Interface mutations in a minibinder against an Xre/MbcA/ParS-like antitoxin

The target was an alphaproteobacterial protein containing an antitoxin Xre/MbcA/ParS-like toxin-binding domain, represented by this sequence: MTLGRVLRDPPSPCGRQWASPPRSSQQWKRRSEVYELAFDLLGGARPAAHFLGAHDAAFPGTLLSVAMGSAHGQLMVSKLVRRLASQSI

The starting design was a minibinder of 91 residues: MSKKEIRKKALKTLKKQLKKMKKNKKELLDLLSLFSDDGGVSDDEALGVVLHRLAKGAGDEVLAALMEIENDPEARKEAKKIMKKYKKKVQ

The two are predicted to dock like this:
Amino acid sequence: MTLGRVLRDPPSPCGRQWASPPRSSQQWKRRSEVYELAFDLLGGARPAAHFLGAHDAAFPGTLLSVAMGSAHGQLMVSKLVRRLASQSI
Amino acid sequence: MSKKEIRKKALKTLKKQLKKMKKNKKELLDLLSLFSDDGGVSDDEALGVVLHRLAKGAGDEVLAALMEIENDPEARKEAKKIMKKYKKKVQ
């Protein structure tokens, strides 16, 4: 029985995740590094923001929130953006 | 210094950094386009991207101001207004 489990409809992207901004210089650093990587590899602010604001089924939130939350998350998201950029072999 | 005064100082710093970025109009327009109504990116996500790009190469005082803006809901609200005003101004 899934008592206490809520059916997961992906919520609309909202400002709540951005209402909990980096709480430490380390989280700020992780966010800055993944933004920079995405800007450079995806060719601008719009594709970078769309990538980082996306939800991926493999992750518990937006790619940005995953990258900001831990060093492991940053590594995984960085691998994803590099893979995306390299598709133009 | 009161919360309100800290907010005003941080927003003043944001405006100065936007003025400096006007020398690179192509990047400025690209960043400001994120505040469009196309539905691809929220205004909060757009603000985070802009604050990061303004912080690139900046000193510790500027970084602290931009971080303060993101940690203050009222400052974020005002910053979004500033971005939308700038977008209309440079079009």

The site comprised a target loop bearing W18 and P21, a helical stretch presenting W28, R31, S32, Y35, E36 and F39, and a further helical stretch carrying A45, R46, A49 and H50. The binder met it with helices 2, 3 and 4 and their connecting loops. All structures were predicted, and all effects on binding were computed from them rather than measured. Each design was made from, and compared with, the best one so far, termed the incumbent.

The first design combined E70G in binder helix 4 with R76Q in helix 5, and it scored below the starting sequence. Binder E70 had rested against target P21 and formed a salt bridge with target R31, whereas binder R76 only grazed that proline. Glycine cannot supply the bridge, which may explain the loss, but the new complex was modelled without confidence and the two mutations were not separated.

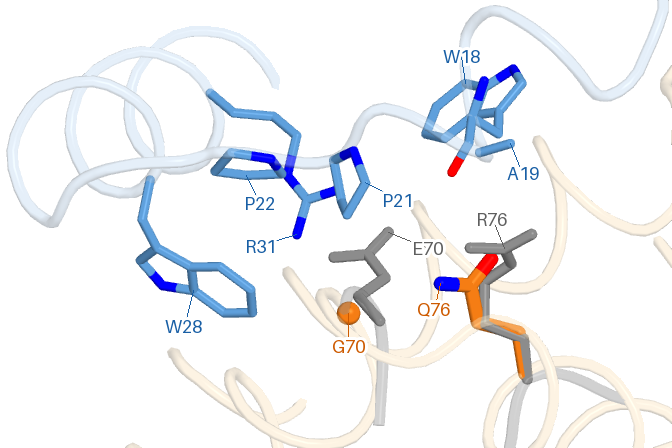
E70G and R76Q laid onto the earlier pose near target P21 and R31, with old side chains in gray, new ones in orange and target residues in blue. These views use one predicted model apiece and draw its polar contacts as dashes; a bond that most other predictions lack is treated as absent in the text.

The charge reversal E45K, in helix 3, was predicted to bind worse. The glutamate had lain against target W18, and the lysine could not be placed reliably. One possible reading is that a positive charge is unwelcome at a site with several arginines.

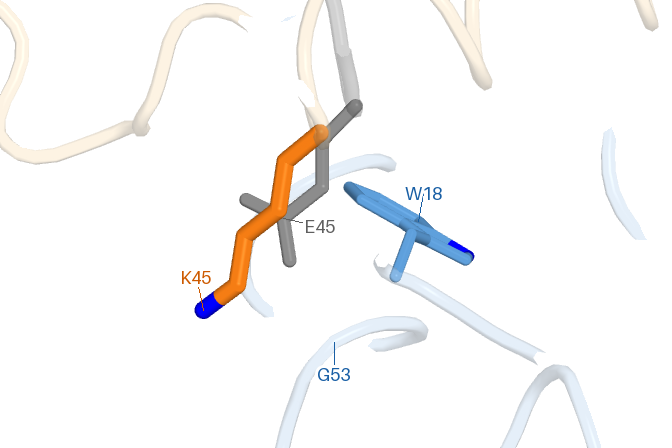
E45K beside target W18 and G53.

A design carrying G40E, E45M and G48P ranked about level with the incumbent and was not kept. In the loop before helix 3, binder E40 gained a salt bridge to target R46 and contact with target H50. Within the helix, M45 exchanged target W18 for target G53, and P48 settled against target Y35. The added contacts brought no net benefit, perhaps because proline tends to strain a helix.

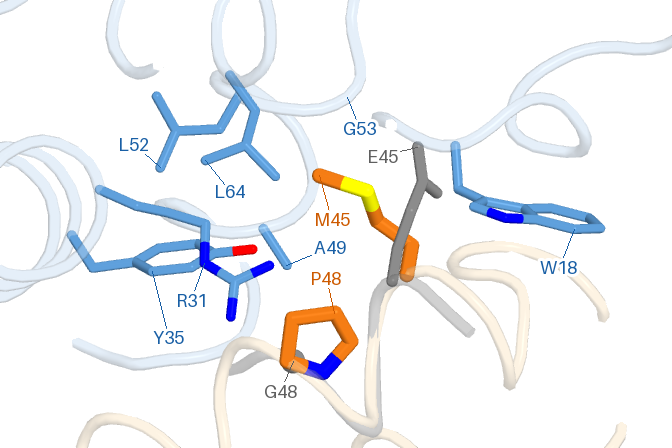
E45M and G48P among target W18, Y35 and G53.

L66R, in helix 4, left predicted affinity about the same and was set aside. The leucine had been at the edge of contact with target W28. No dependable placement emerged for the arginine, so the contacts say little about why it was tolerated.

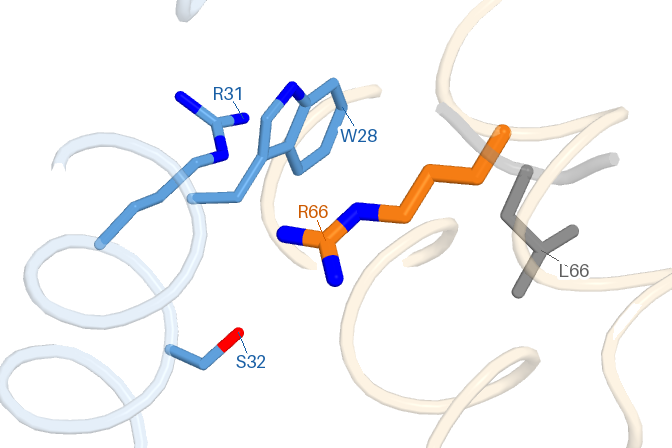
L66R near target W28, R31 and S32.

With E45S, G48V and E70M together, the design ranked lower. Its pose was uncertain, but methionine could not have kept the salt bridge from binder E70 to target R31. Serine also offered less surface to target W18, and valine added bulk where glycine had skirted target W18, R31 and Y35. Any of these might have contributed.

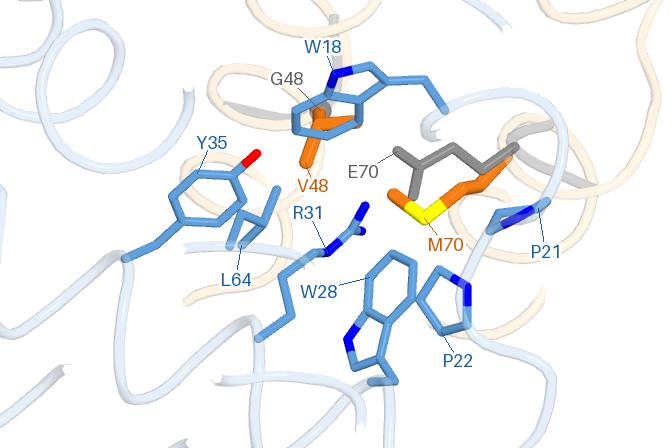
E70M and G48V laid onto the earlier pose, with target W18, P21, R31 and Y35.

The helix 3 pair E45W and H52V scored on a par with the incumbent and was not retained. Binder E45 had touched target W18, while binder H52 had lain against target S32 and Y35 and hydrogen-bonded to target E36. Neither replacement was positioned with confidence, although the result suggests that neither original side chain was indispensable.

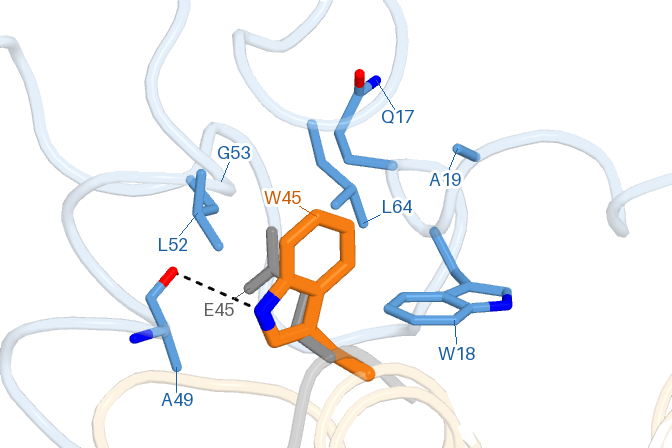
E45W among target W18, A49, L52 and G53.

Predicted affinity was lower for D30I, M67S and E70G. In helix 2, D30 had hydrogen-bonded to the backbone of target A45, which an isoleucine side chain cannot do. In helix 4, M67 had covered target S24 and W28, and E70 had paired with target R31. The mutations plausibly weakened both ends of the interface, though the model was too uncertain to show how.

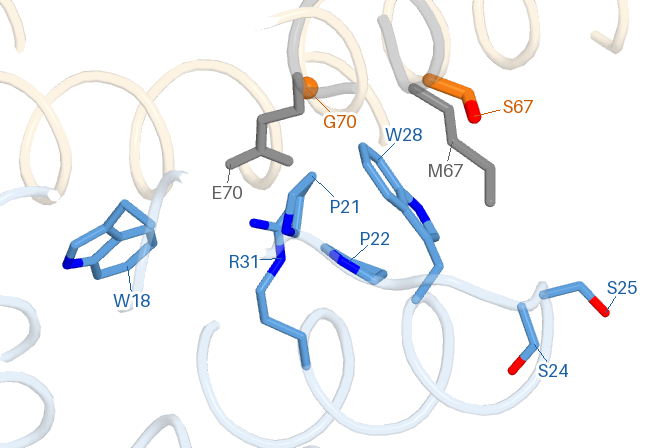
E70G and M67S laid onto the earlier pose near target P21, S24, W28 and R31.

The single mutation L63N, in helix 4, scored above the starting design and became the incumbent. The leucine had made no consistent contact, whereas the asparagine hydrogen-bonded to target W28, whose indole NH can donate to an amide oxygen. Binder H52 also gained contact with target W28 and R31, including a hydrogen bond to the latter, while binder N71 lost its contact with target P21. The benefit may reflect both the new bond and this local adjustment.

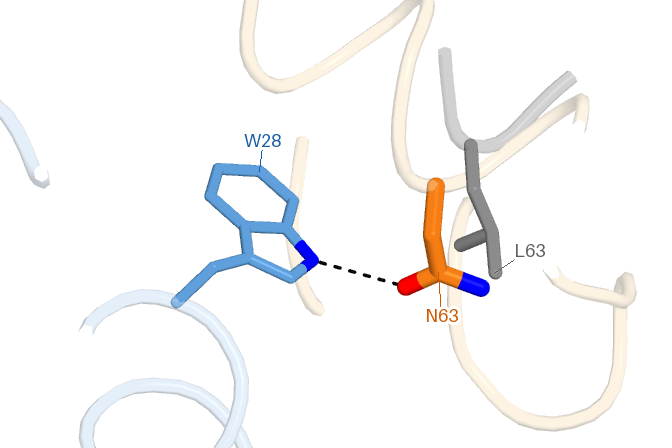
L63N beside target W28.

Shortening a helix 3 acid through E45D made no appreciable difference to the ranking, and the glutamate was kept. In the incumbent it formed a salt bridge with target R16 and leaned on target W18; the aspartate merely brushed target Y35 and G53. Those glutamate contacts therefore seemed to contribute little, consistent with the earlier lysine having been penalized for its charge.

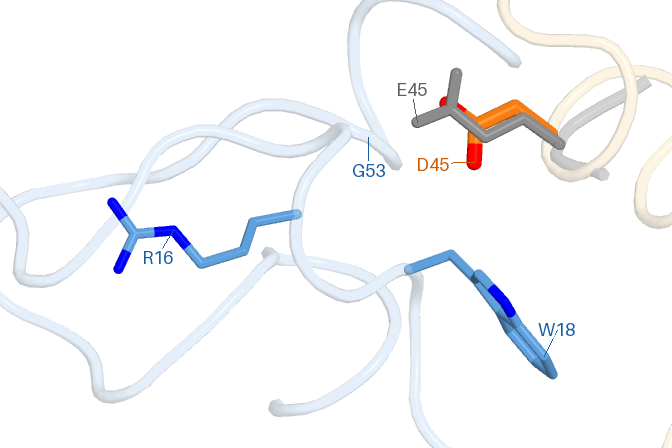
E45D with target R16, W18 and G53.

The combination of G40W, N63L and E70D was predicted to bind worse. Binder W40 lay against target R46 and H50, and binder D70 kept the bridge to target R31 while touching target W28. Binder R53 also gained a bridge to target D40. However, the reversion at position 63 removed the hydrogen bond to target W28, and binder V41 and M67 lost contacts. The reversion probably contributed, since that exchange had already been tested alone.

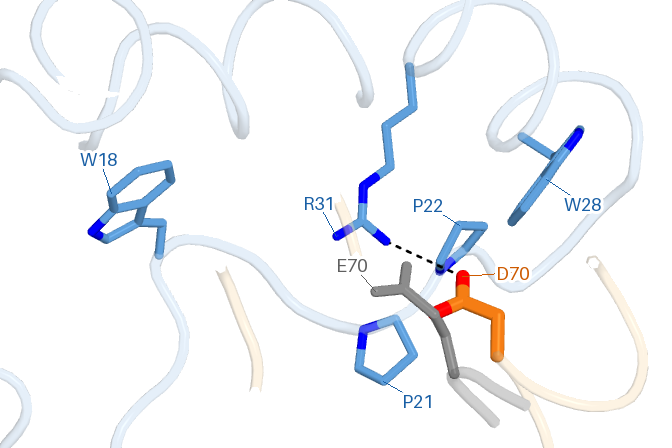
E70D near target P21, W28 and R31.

S36D, in the loop after helix 2, scored about the same as the incumbent and was not adopted. The serine already hydrogen-bonded to target R46, and the aspartate made a salt bridge to the same residue. Trading one polar interaction for another apparently gained little in this background.

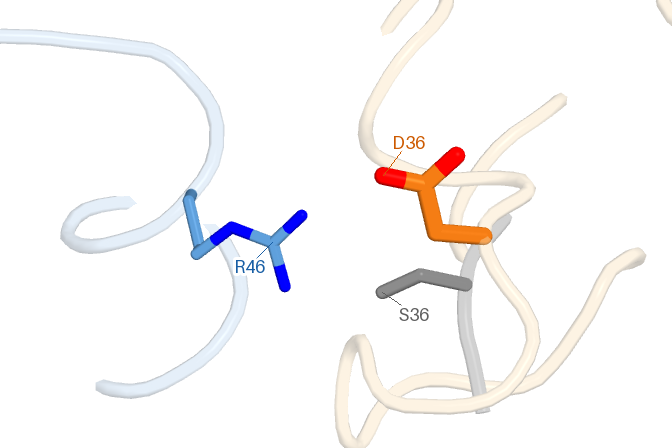
S36D beside target R46.

A design with G39S, V49F and H52S ranked higher, and all three mutations were carried forward. In helix 3, V49 had contacted target Y35, A45 and A49; the phenylalanine kept these and also reached target F39 and A48. Binder S52 preserved the histidine's hydrogen bonds to target R31 and S32 with less bulk, and binder S39, in the loop, made a backbone hydrogen bond to target H50. Fuller coverage of a hydrophobic patch is an attractive explanation, but no mutation was isolated.

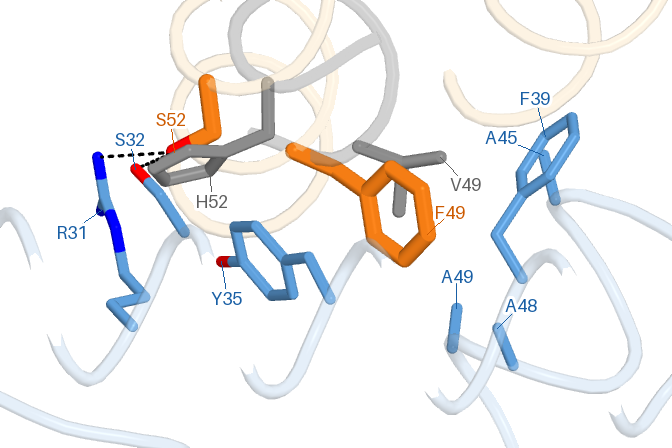
H52S and V49F among target R31, S32, Y35, F39, A45, A48 and A49.

Introducing E27L, S39A and F49T gave a lower predicted affinity. Binder L27, in helix 2, still touched target F39, and binder A39 retained the backbone hydrogen bond to target H50. Binder T49, by contrast, engaged only target Y35, through packing and a hydrogen bond, and left the rest of the patch. The loss of the aromatic ring was thus the likeliest cause, although the other mutations cannot be excluded.

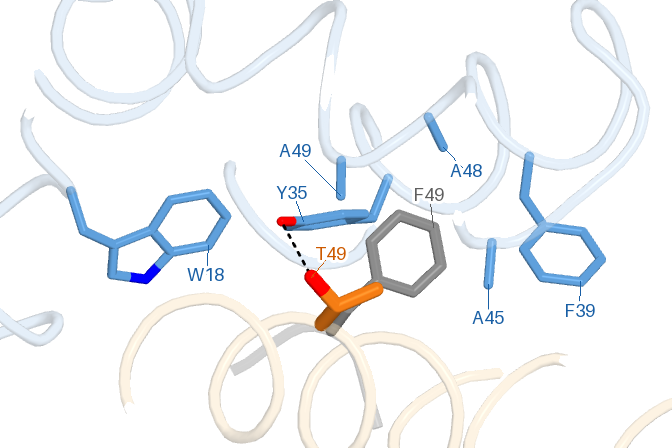
F49T facing target Y35, F39, A45, A48 and A49.

L34F, in helix 2, scored far below the incumbent. The leucine had fitted against target A45 and R46, whereas the phenylalanine met target A45 and A49. At the same time, binder F49 lost contact with target F39 and A45, and binder D30 no longer packed against target A45. The new ring appears to have competed with binder F49 for one small surface, disturbing neighbours that already fitted it.

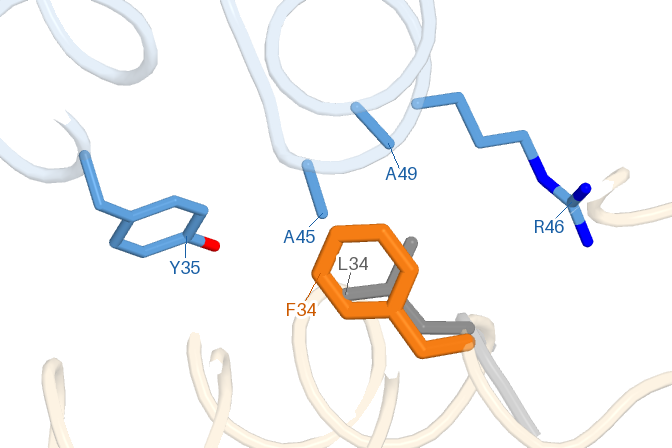
L34F near target Y35, A45, R46 and A49.

L51I and L66F together were predicted to bind better and supplied the next incumbent. In helix 3, I51 made firm contact with target W28, which the leucine had scarcely reached. From helix 4, F66 kept the contact with that tryptophan, and N63 now packed against it too. Closer enclosure of the indole may have outweighed the loss of hydrogen bonds from binder G48 and S52 to target R31, though the share of each mutation is unknown.

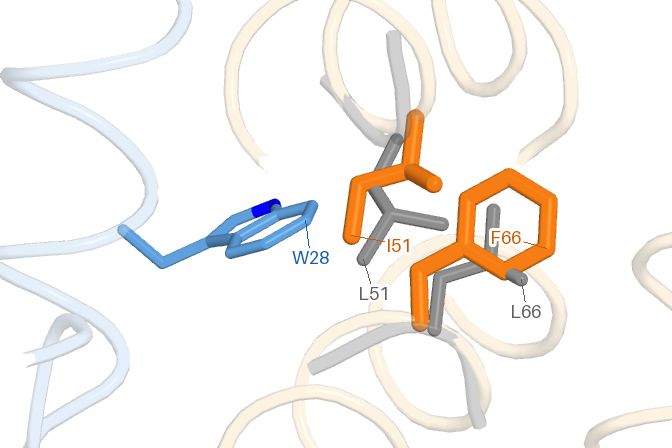
L66F and L51I around target W28.

S36D was then made in this background, where it ranked higher and was kept. Here binder S36 made only glancing contact with target R46, so the aspartate's salt bridge added an interaction where previously it had replaced one. That difference may explain why the same mutation had earlier been neutral. Elsewhere, binder M67 lost a contact with target S25.

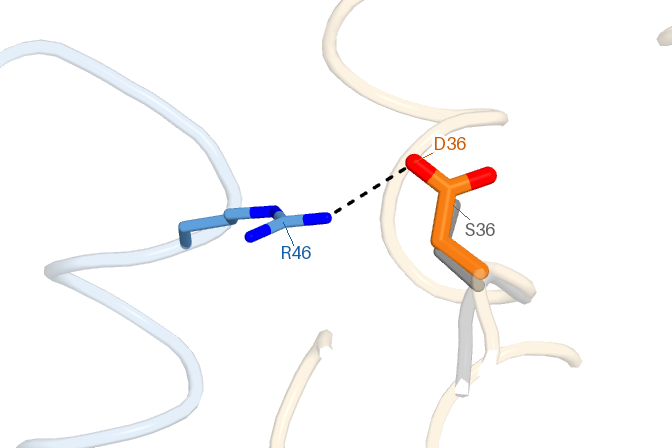
S36D and the neighbouring target residue R46.

This design was the best overall, ranking far higher than the start, and its interface was predicted with confidence. It carried S36D, G39S, V49F, L51I, H52S, L63N and L66F, giving the sequence: MSKKEIRKKALKTLKKQLKKMKKNKKELLDLLSLFDDDSGVSDDEALGFVISRLAKGAGDEVNAAFMEIENDPEARKEAKKIMKKYKKKVQ

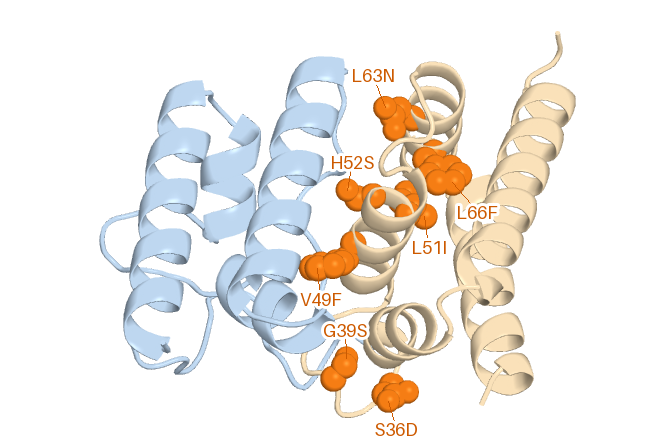
The final complex, with the target in pale blue, the binder in pale orange and side chains that differ from the start as orange spheres.

Taken together, the predictions favored a binder that covered two hydrophobic regions of the target and matched the charges beside them. The patch formed by target Y35, F39, A45, A48 and A49 was best served by an aromatic residue at binder position 49, accompanied by leucine at 34 and a small polar residue at 52. Target W28 was best surrounded by the nonpolar binder residues I51, F66 and M67, with asparagine preferred to leucine at 63. Among the charged contacts, binder D36 and D38 paired with target R46, binder E70 with target R31, and binder R53 and K56 with target D40 and E36, respectively. Hydrogen bonds involving backbone atoms linked binder D30 to target A45 and binder S39 to target H50.

The predictions disfavored phenylalanine at binder position 34 and lysine at 45, a position that otherwise tolerated several side chains. Designs that placed threonine at binder position 49 or replaced binder E70 also ranked lower, although always in combination with other mutations. Added contacts alone were a poor guide, since larger residues at binder position 40 reached the target in designs that did not improve. Modelled affinity tended to rise when a side chain engaged a target residue that was still poorly covered, without displacing its neighbours from the hydrophobic core of the site.